# Fitting a nanobody to a sulfur carrier protein

How do you cover a patch of greasy side chains when polar groups and charges lie right beside it? Burying hydrocarbon is favorable, but a polar group stripped of its water needs a new partner. That is the problem posed by this site on the molybdopterin synthase sulfur carrier subunit from Euryarchaeota.

The target sequence: MKITIICYARFRDIFGEETPVDLPESASILDAVRNLASTAGSDAELLLNSEGLIQEYVMMVYQGTRILPAEAGSITLTDGETITLFPPVSGG

The starting nanobody: QLQLVESGGGLVQAGGSMRLSCAASGSIINILLGWHRQAPGKQRELVAAILDDSTDYDDSVKGRFTISRDNTKNTVYLQMNSLKVEDTAVYYCARIVNLRTGRAYWGQGTQVTVSS

The predicted pose of the binder on its target:
């Protein structure tokens, strides 16, 4: 199953604008983010905490709507779908 | 189904400014929205995207264009400054589903023409 992870802002510069990810059938959004993080070296901590869960500050979009990081493990992907990641807004 | 209507386009001289508006038929909270543009003979390309307070821009417009929103008016804006002739295009507001393939729910578009 092929999924594309789209990254915005500083995540685009760190993880790439578009990253194809190969996953087993019925993989979750959490599985997709873990796969991306597995190739990021020390930058993986920007996406995942020490328990392998998505950092609460990561903004995520699935099918055009924002989802919470806590929901990522329960949402199953299908071939050709995308997940979009935004870092939090700094300052303000 | 969320409907999107663009306005604010027109003719402007190079170096000028223009503000586009995109009125949505419903709430824009938690929805990934953006502006795309299509010049004659070219593919539609992402210009700017916004999710809540987070924004991103194509490198060609960074520093010149600002995407913003007003949740109480269900409206997204694109402030365009220091306009160049190459910015001439039809500008579309979109609810973005898949940025890589360009899958989105589109407005009808508004023409922006930048003259030298």
């Amino acid at each position: 199953m092929k999924i594309t992870i789209i990254c915005y802002a500083r995540f685009r510069d760190i993880f790439g604008e578009e990253t194809p990810v190969d996953l087993p059938e019925s993989a979750s959004i959490l599985d997709a983010v873990r796969n991306l993080a597995s190739t990021a070296g020390s930058d993986a901590e920007l996406l995942l905490n020490s328990e392998g869960l998505i950092q609460e500050y990561v903004m995520m979009v699935y099918q055009g709507t924002r989802i919470l990081p806590a929901e990522a493990g329960s949402i199953t992907l299908t071939d050709g779908e995308t997940i979009t990641l935004f870092p939090p807004v700094s300052g303000g | 189904q969320l409907q999107l209507v663009e306005s604010g386009g027109g003719l402007v001289q190079a170096g000028g400014s223009m503000r586009l508006s995109c009125a949505a038929s419903g709430s824009i909270i938690n929805i990934l929205l953006g502006w795309h543009r299509q010049a004659p003979g070219k593919q539609r390309e992402l210009v700017a995207a916004i999710l809540d307070d987070s924004t991103d821009y194509d490198d060609s417009v960074k520093g010149r264009f600002t995407i913003s929103r007003d949740n109480t008016k269900n409206t997204v804006y694109l402030q365009m400054n220091s306009l160049k002739v190459e910015d001439t295009a039809v500008y579309y507001c979109a609810r973005i589903v898949n940025l890589r393939t360009g899958r989105a729910y589109w407005g009808q578009g508004t023409q922006v023409t930048v003259s030298s």

All structures and changes in binding here are computed, not measured. Residues are numbered sequentially along each chain, with no antibody numbering scheme. Each mutant is made from the best design so far, the incumbent, and compared with it. Replacements are always in the binder.

## 1. S54E

In CDR2, S54 rests against the target's M59 and F86 and hydrogen bonds to the backbone of its P87. The S54E mutant shows reduced predicted binding and is dropped. No reliable bound structure emerges, so we can only suppose that glutamate is too long or too charged for these hydrophobic neighbors.

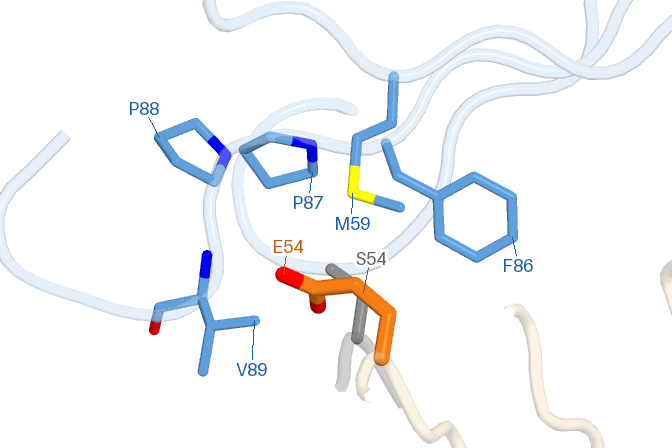
S54E near target M59, F86, P87, P88 and V89, with the old side chain gray, the new one orange and target residues blue. The close-ups each come from a single predicted structure, whose polar contacts are dashed; some don't hold up in repeat predictions, and the text doesn't count them.

## 2. L99M

The CDR3 residue L99 leans on the target's I6 and Y8. With methionine there, predicted affinity is essentially unaltered, and the incumbent stays. M99 touches the same residues, as might be expected of a similar hydrophobic side chain. Elsewhere, binder D52 and D53 ease away from target M59 and V89.

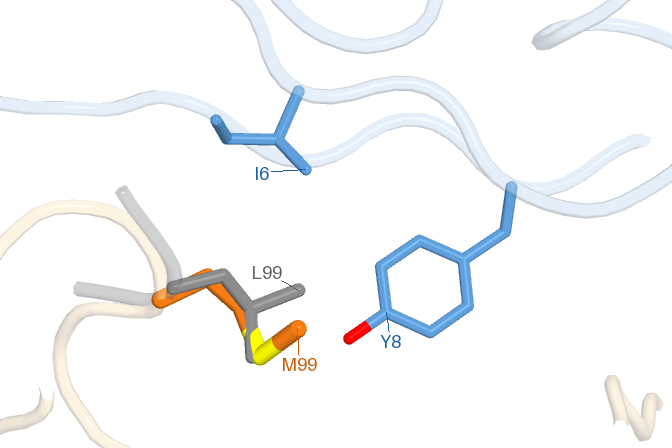
L99M beside target I6 and Y8.

## 3. L32R

L32, in CDR1, lies against target V61 and F86, and its backbone hydrogen bonds to that of target G64. When arginine takes its place, computed affinity worsens, so leucine stays. The mutant cannot be placed on the target with confidence, but burying a charge against valine and phenylalanine is probably costly.

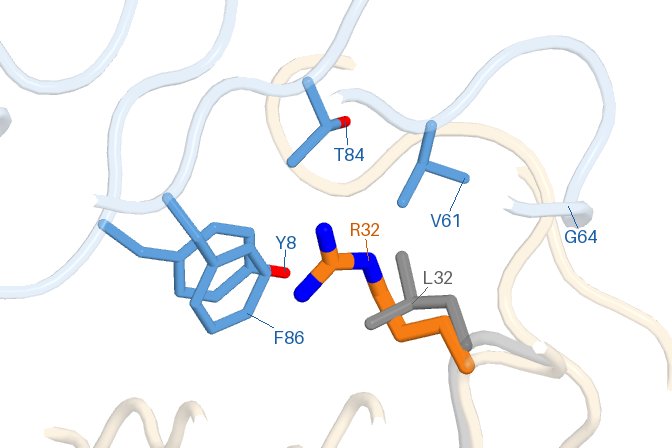
L32R laid onto the earlier design's pose, among target Y8, V61, G64, T84 and F86.

## 4. N30H+L51V

N30 in CDR1 touches target R66 and pairs with it backbone to backbone, while L51 in CDR2 covers target M59, V61 and F86. Carrying N30H+L51V, the binder is expected to attach more firmly, and it becomes the incumbent.

Both new residues keep the old partners. Binder L46 now reaches target Y8, while D52 leaves target M59 and S54 loses its bond to target P87. The smaller valine may let the surfaces settle differently, though this mutant alone cannot divide the credit.

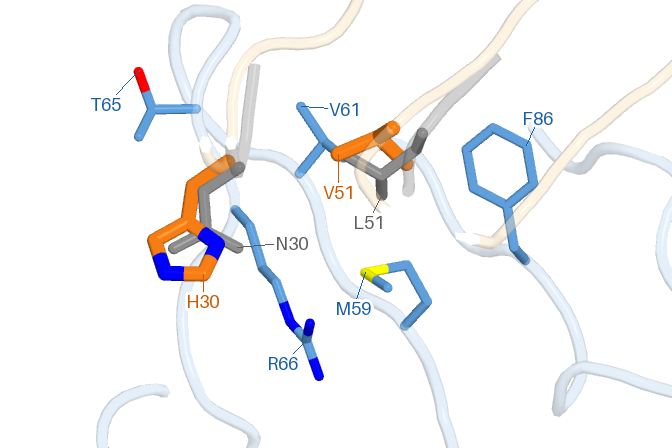
N30H+L51V with target M59, V61, T65, R66 and F86.

## 5. D52Q

D52 in CDR2 forms a salt bridge with target R66. Against the incumbent, the modelled affinity of D52Q is lower, and aspartate stays. Glutamine touches target M59 and R66 but has no charge to offer, and binder S54 slips off M59. The added packing seems a poor trade for the ion pair.

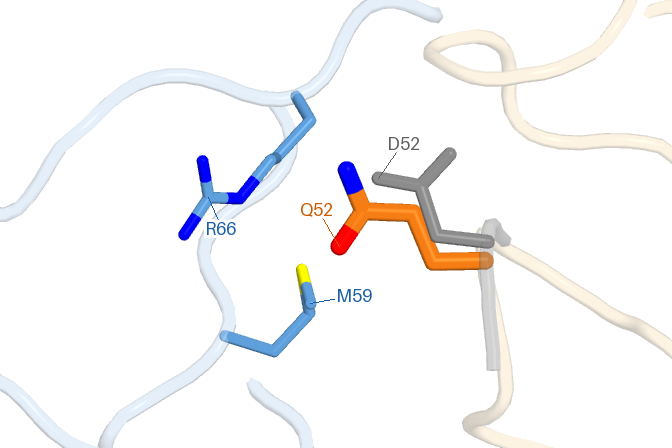
D52Q next to target M59 and R66.

## 6. L99S

In the incumbent, L99 only grazes target T82. The replacement now is L99S, and the result is predicted to be a far tighter binder. It is carried forward.

Serine merely brushes target I6, Y8 and E18, but its neighbor R100 gains a hydrogen bond to the backbone of target G80. Since methionine made little difference here earlier, the benefit may come from shedding poorly used hydrophobic bulk and letting CDR3 settle. The visible changes are modest for so large a gain.

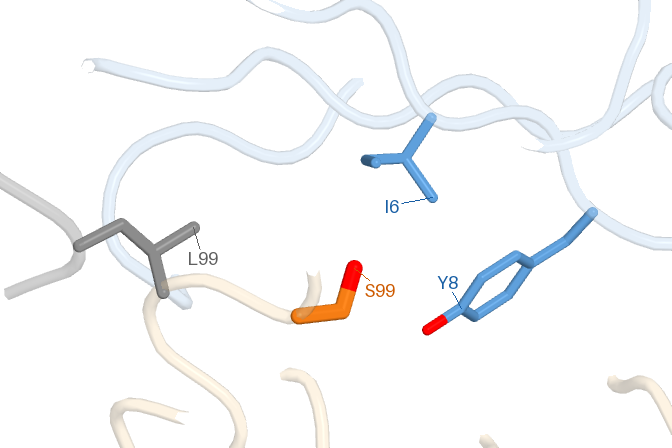
L99S near target I6 and Y8, with the old binder laid onto the new pose.

## 7. D53E

D53 in CDR2 has only a glancing contact with target V89. The D53E mutant shows roughly unchanged predicted binding and is not kept. The longer side chain does rest on V89 and form a salt bridge with target R66. Perhaps the cost of immobilizing it cancels the benefit, especially as R66 already pairs with binder D52.

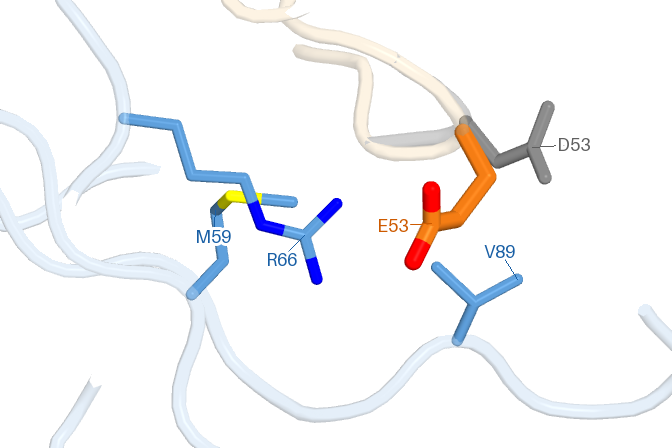
D53E with target M59, R66 and V89.

## 8. V51E

V51 sits on the hydrophobic cluster of target M59, V61 and F86. With glutamate there, predicted affinity is severely compromised, and valine stays. There is no trustworthy bound structure to inspect. The likely trouble is that a carboxylate would give up its water for a nonpolar surface, one that accepts both leucine and valine.

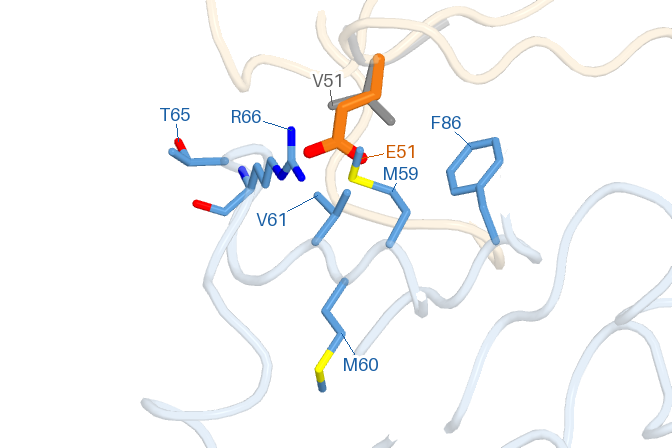
V51E laid onto the earlier design's pose, among target M59, M60, V61, T65, R66 and F86.

## 9. H30T+R100Y

H30 touches target R66 and bonds to its backbone. R100 in CDR3 lies against target T4 and hydrogen bonds to both T4 and the backbone of G80. With H30T+R100Y, computed affinity worsens, and neither replacement is kept.

T30 preserves the R66 contacts. Y100 rests on target T4 and E18 but makes none of arginine's hydrogen bonds. That points toward position 100, although neither replacement is tested alone.

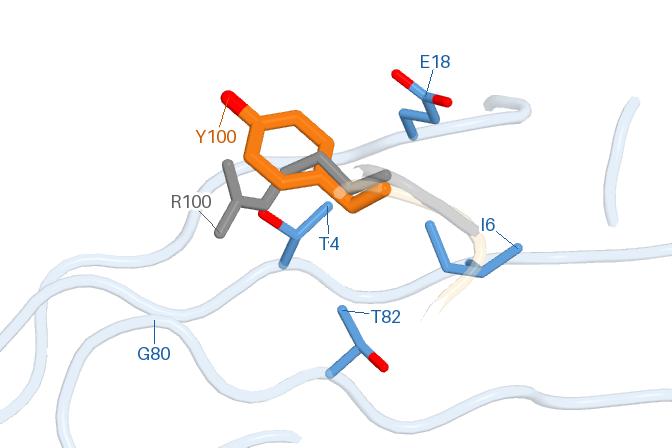
R100Y among target T4, I6, E18, G80 and T82.

## 10. H30D

Here H30, the backbone partner of target R66, becomes aspartate. Carrying H30D, the binder is expected to attach about as firmly as before, so histidine stays. D30 keeps the existing contacts and adds a salt bridge to R66. As with D53E, another acid for this arginine seems to buy nothing.

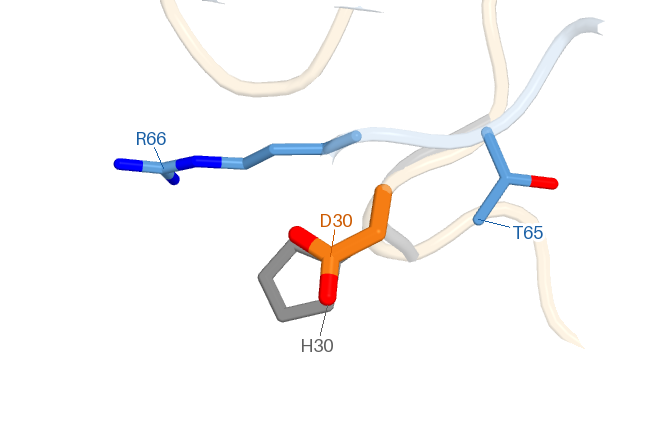
H30D beside target T65 and R66.

## 11. H30F+D52S

Both old residues engage target R66, H30 through packing and a backbone bond, D52 through its charge. Relative to the incumbent, the modelled affinity of H30F+D52S is far lower, and the pair is discarded.

F30 holds the same contacts as histidine. S52 touches target M59 and offers R66 a hydrogen bond in place of the salt bridge, while binder L32 loses its packing against target G64. The missing charge echoes D52Q, but phenylalanine may share the blame.

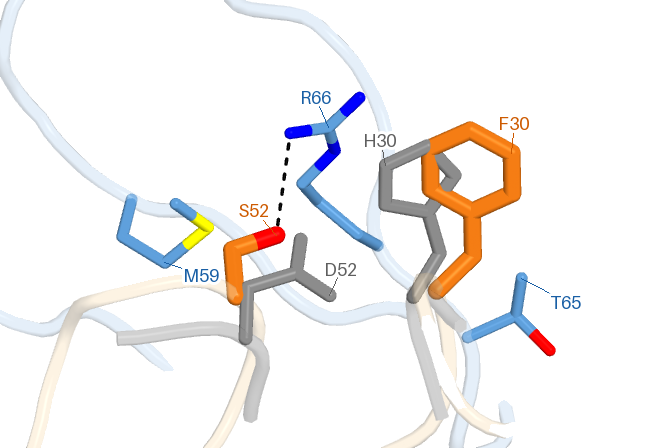
H30F+D52S with target M59, T65 and R66.

## 12. I96E+N98R

In CDR3, I96 skims target Y8 and G64, and N98 rests on target T82. Together, I96E+N98R give what is predicted to be a looser binder, and the incumbent stands.

E96 remains marginal. R98 touches target I6, forms a salt bridge with E18 and makes a backbone hydrogen bond to T82. Binder R100 trades target T4 for packing on G80 and a salt bridge with D79. These contacts do not explain the decline, though an unpaired charge at position 96 might contribute.

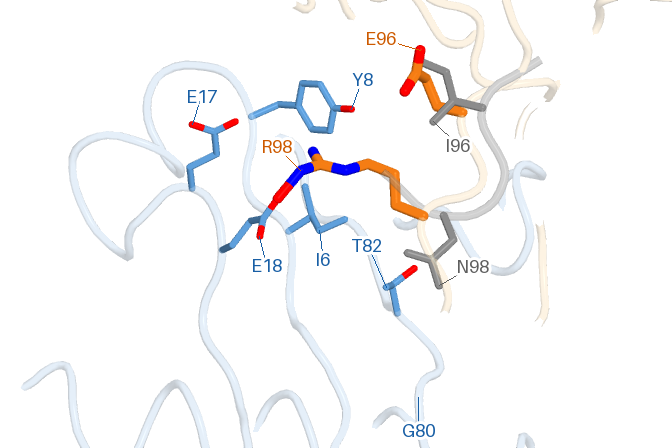
I96E+N98R among target I6, Y8, E17, E18, G80 and T82.

## 13. H30N

H30, still paired with target R66, reverts to the original asparagine. The H30N mutant shows about the same predicted binding, so histidine remains. The contacts are unchanged, consistent with a position that works mainly through its backbone. This also suggests that L51V drove the gain in mutant 4, although the comparison now includes L99S.

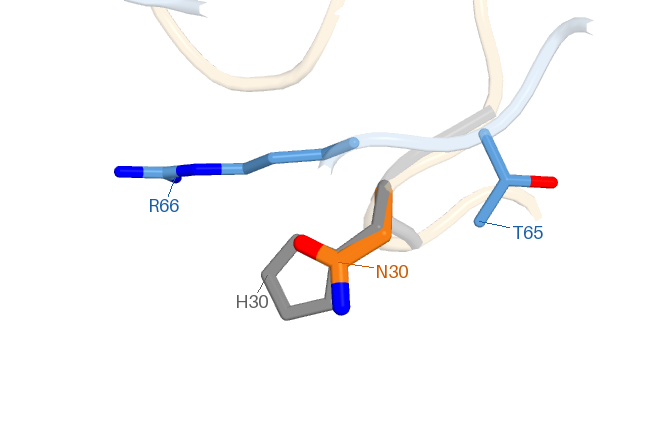
H30N beside target T65 and R66.

## 14. G102E

G102 in CDR3 has no consistent contact with the target. With glutamate there, predicted affinity is improved, and this mutant becomes the incumbent.

E102 finds no lasting partner on the target either. However, binder N98 now touches target I6 and gains a backbone hydrogen bond to T82 and a hydrogen bond to T84. Meanwhile, R100 lets go of target T4, and L32 loses packing against target G64. The effect looks indirect: replacing a flexible glycine may favor a loop shape that fits better.

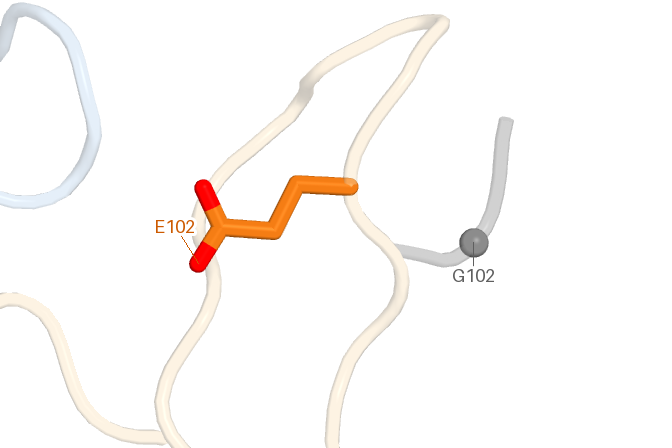
G102E, with the old binder laid onto the new pose and no target residue close enough to draw.

## 15. L32I

L32 still covers target V61 and F86 and keeps its backbone bond to G64. On changing to isoleucine, computed affinity worsens sharply, so leucine stays.

I32 touches V61 and F86, but the backbone bond is gone. Binder V51, S54 and N98 also lose packing against target V61, M59 and T82, respectively, and new contacts elsewhere do not compensate. Isoleucine branches closer to the main chain than leucine does, which may spoil the backbone pairing and shift the interface.

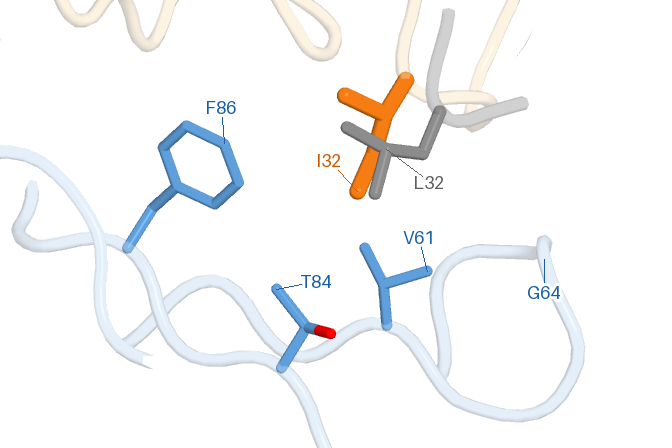
L32I with target V61, G64, T84 and F86.

## 16. T55R

T55 in CDR2 lightly brushes target A9 and F86. Carrying T55R, the binder is expected to attach with similar firmness, and threonine is retained. Arginine makes the same faint contacts, probably leaving its charge in solvent. Binder N98 loses its bond to target T84 at no evident cost.

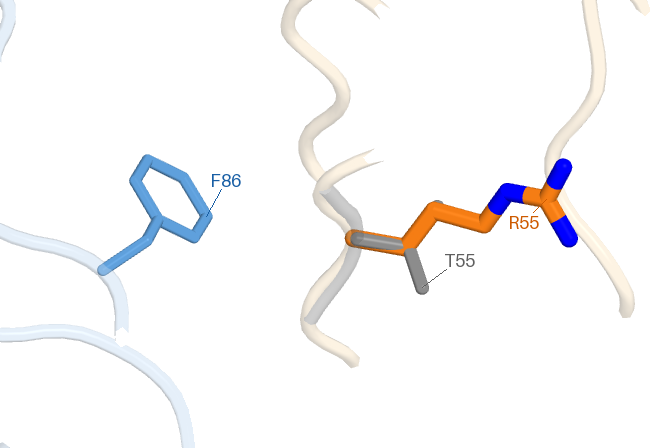
T55R near target F86.

## What this target wants

The best design overall is N30H+L51V+L99S+G102E. It has a confidently modelled interface and is predicted to bind far better than the start.

Its sequence: QLQLVESGGGLVQAGGSMRLSCAASGSIIHILLGWHRQAPGKQRELVAAIVDDSTDYDDSVKGRFTISRDNTKNTVYLQMNSLKVEDTAVYYCARIVNSRTERAYWGQGTQVTVSS

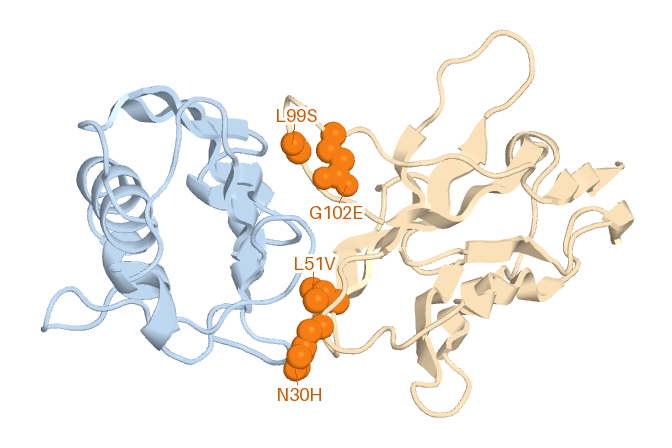
The final complex, with the target pale blue, the binder pale orange and side chains that differ from the start as orange spheres.

The predictions favor a well-fitted hydrophobic center over the target's M59, V61 and F86. On the binder, that means leucine at 32 with its backbone bond to target G64 intact, a compact nonpolar residue such as valine at 51, and a small serine at 54. Avoid charges at these positions, and even isoleucine at 32.

Around target R66, they favor aspartate at binder position 52, with no reward for extra acids at 30 or 53. Position 30 supplies a backbone bond and accepts histidine, asparagine or aspartate. Binder D56 pairs with target R12, R95 bonds to target G64 and T65, and A49 and V97 touch target Y8 and Q63, but none of these is varied, so their preferences are unknown.

In CDR3, the predictions favor serine over a bulky hydrophobic residue at 99, and glutamate over glycine at 102. Keeping I96, N98 and R100 is the cautious choice, since the evidence there comes only from paired replacements. The gains in this loop come from residues that hardly meet the target, so judge a replacement by how it positions its neighbors as well as by what it touches.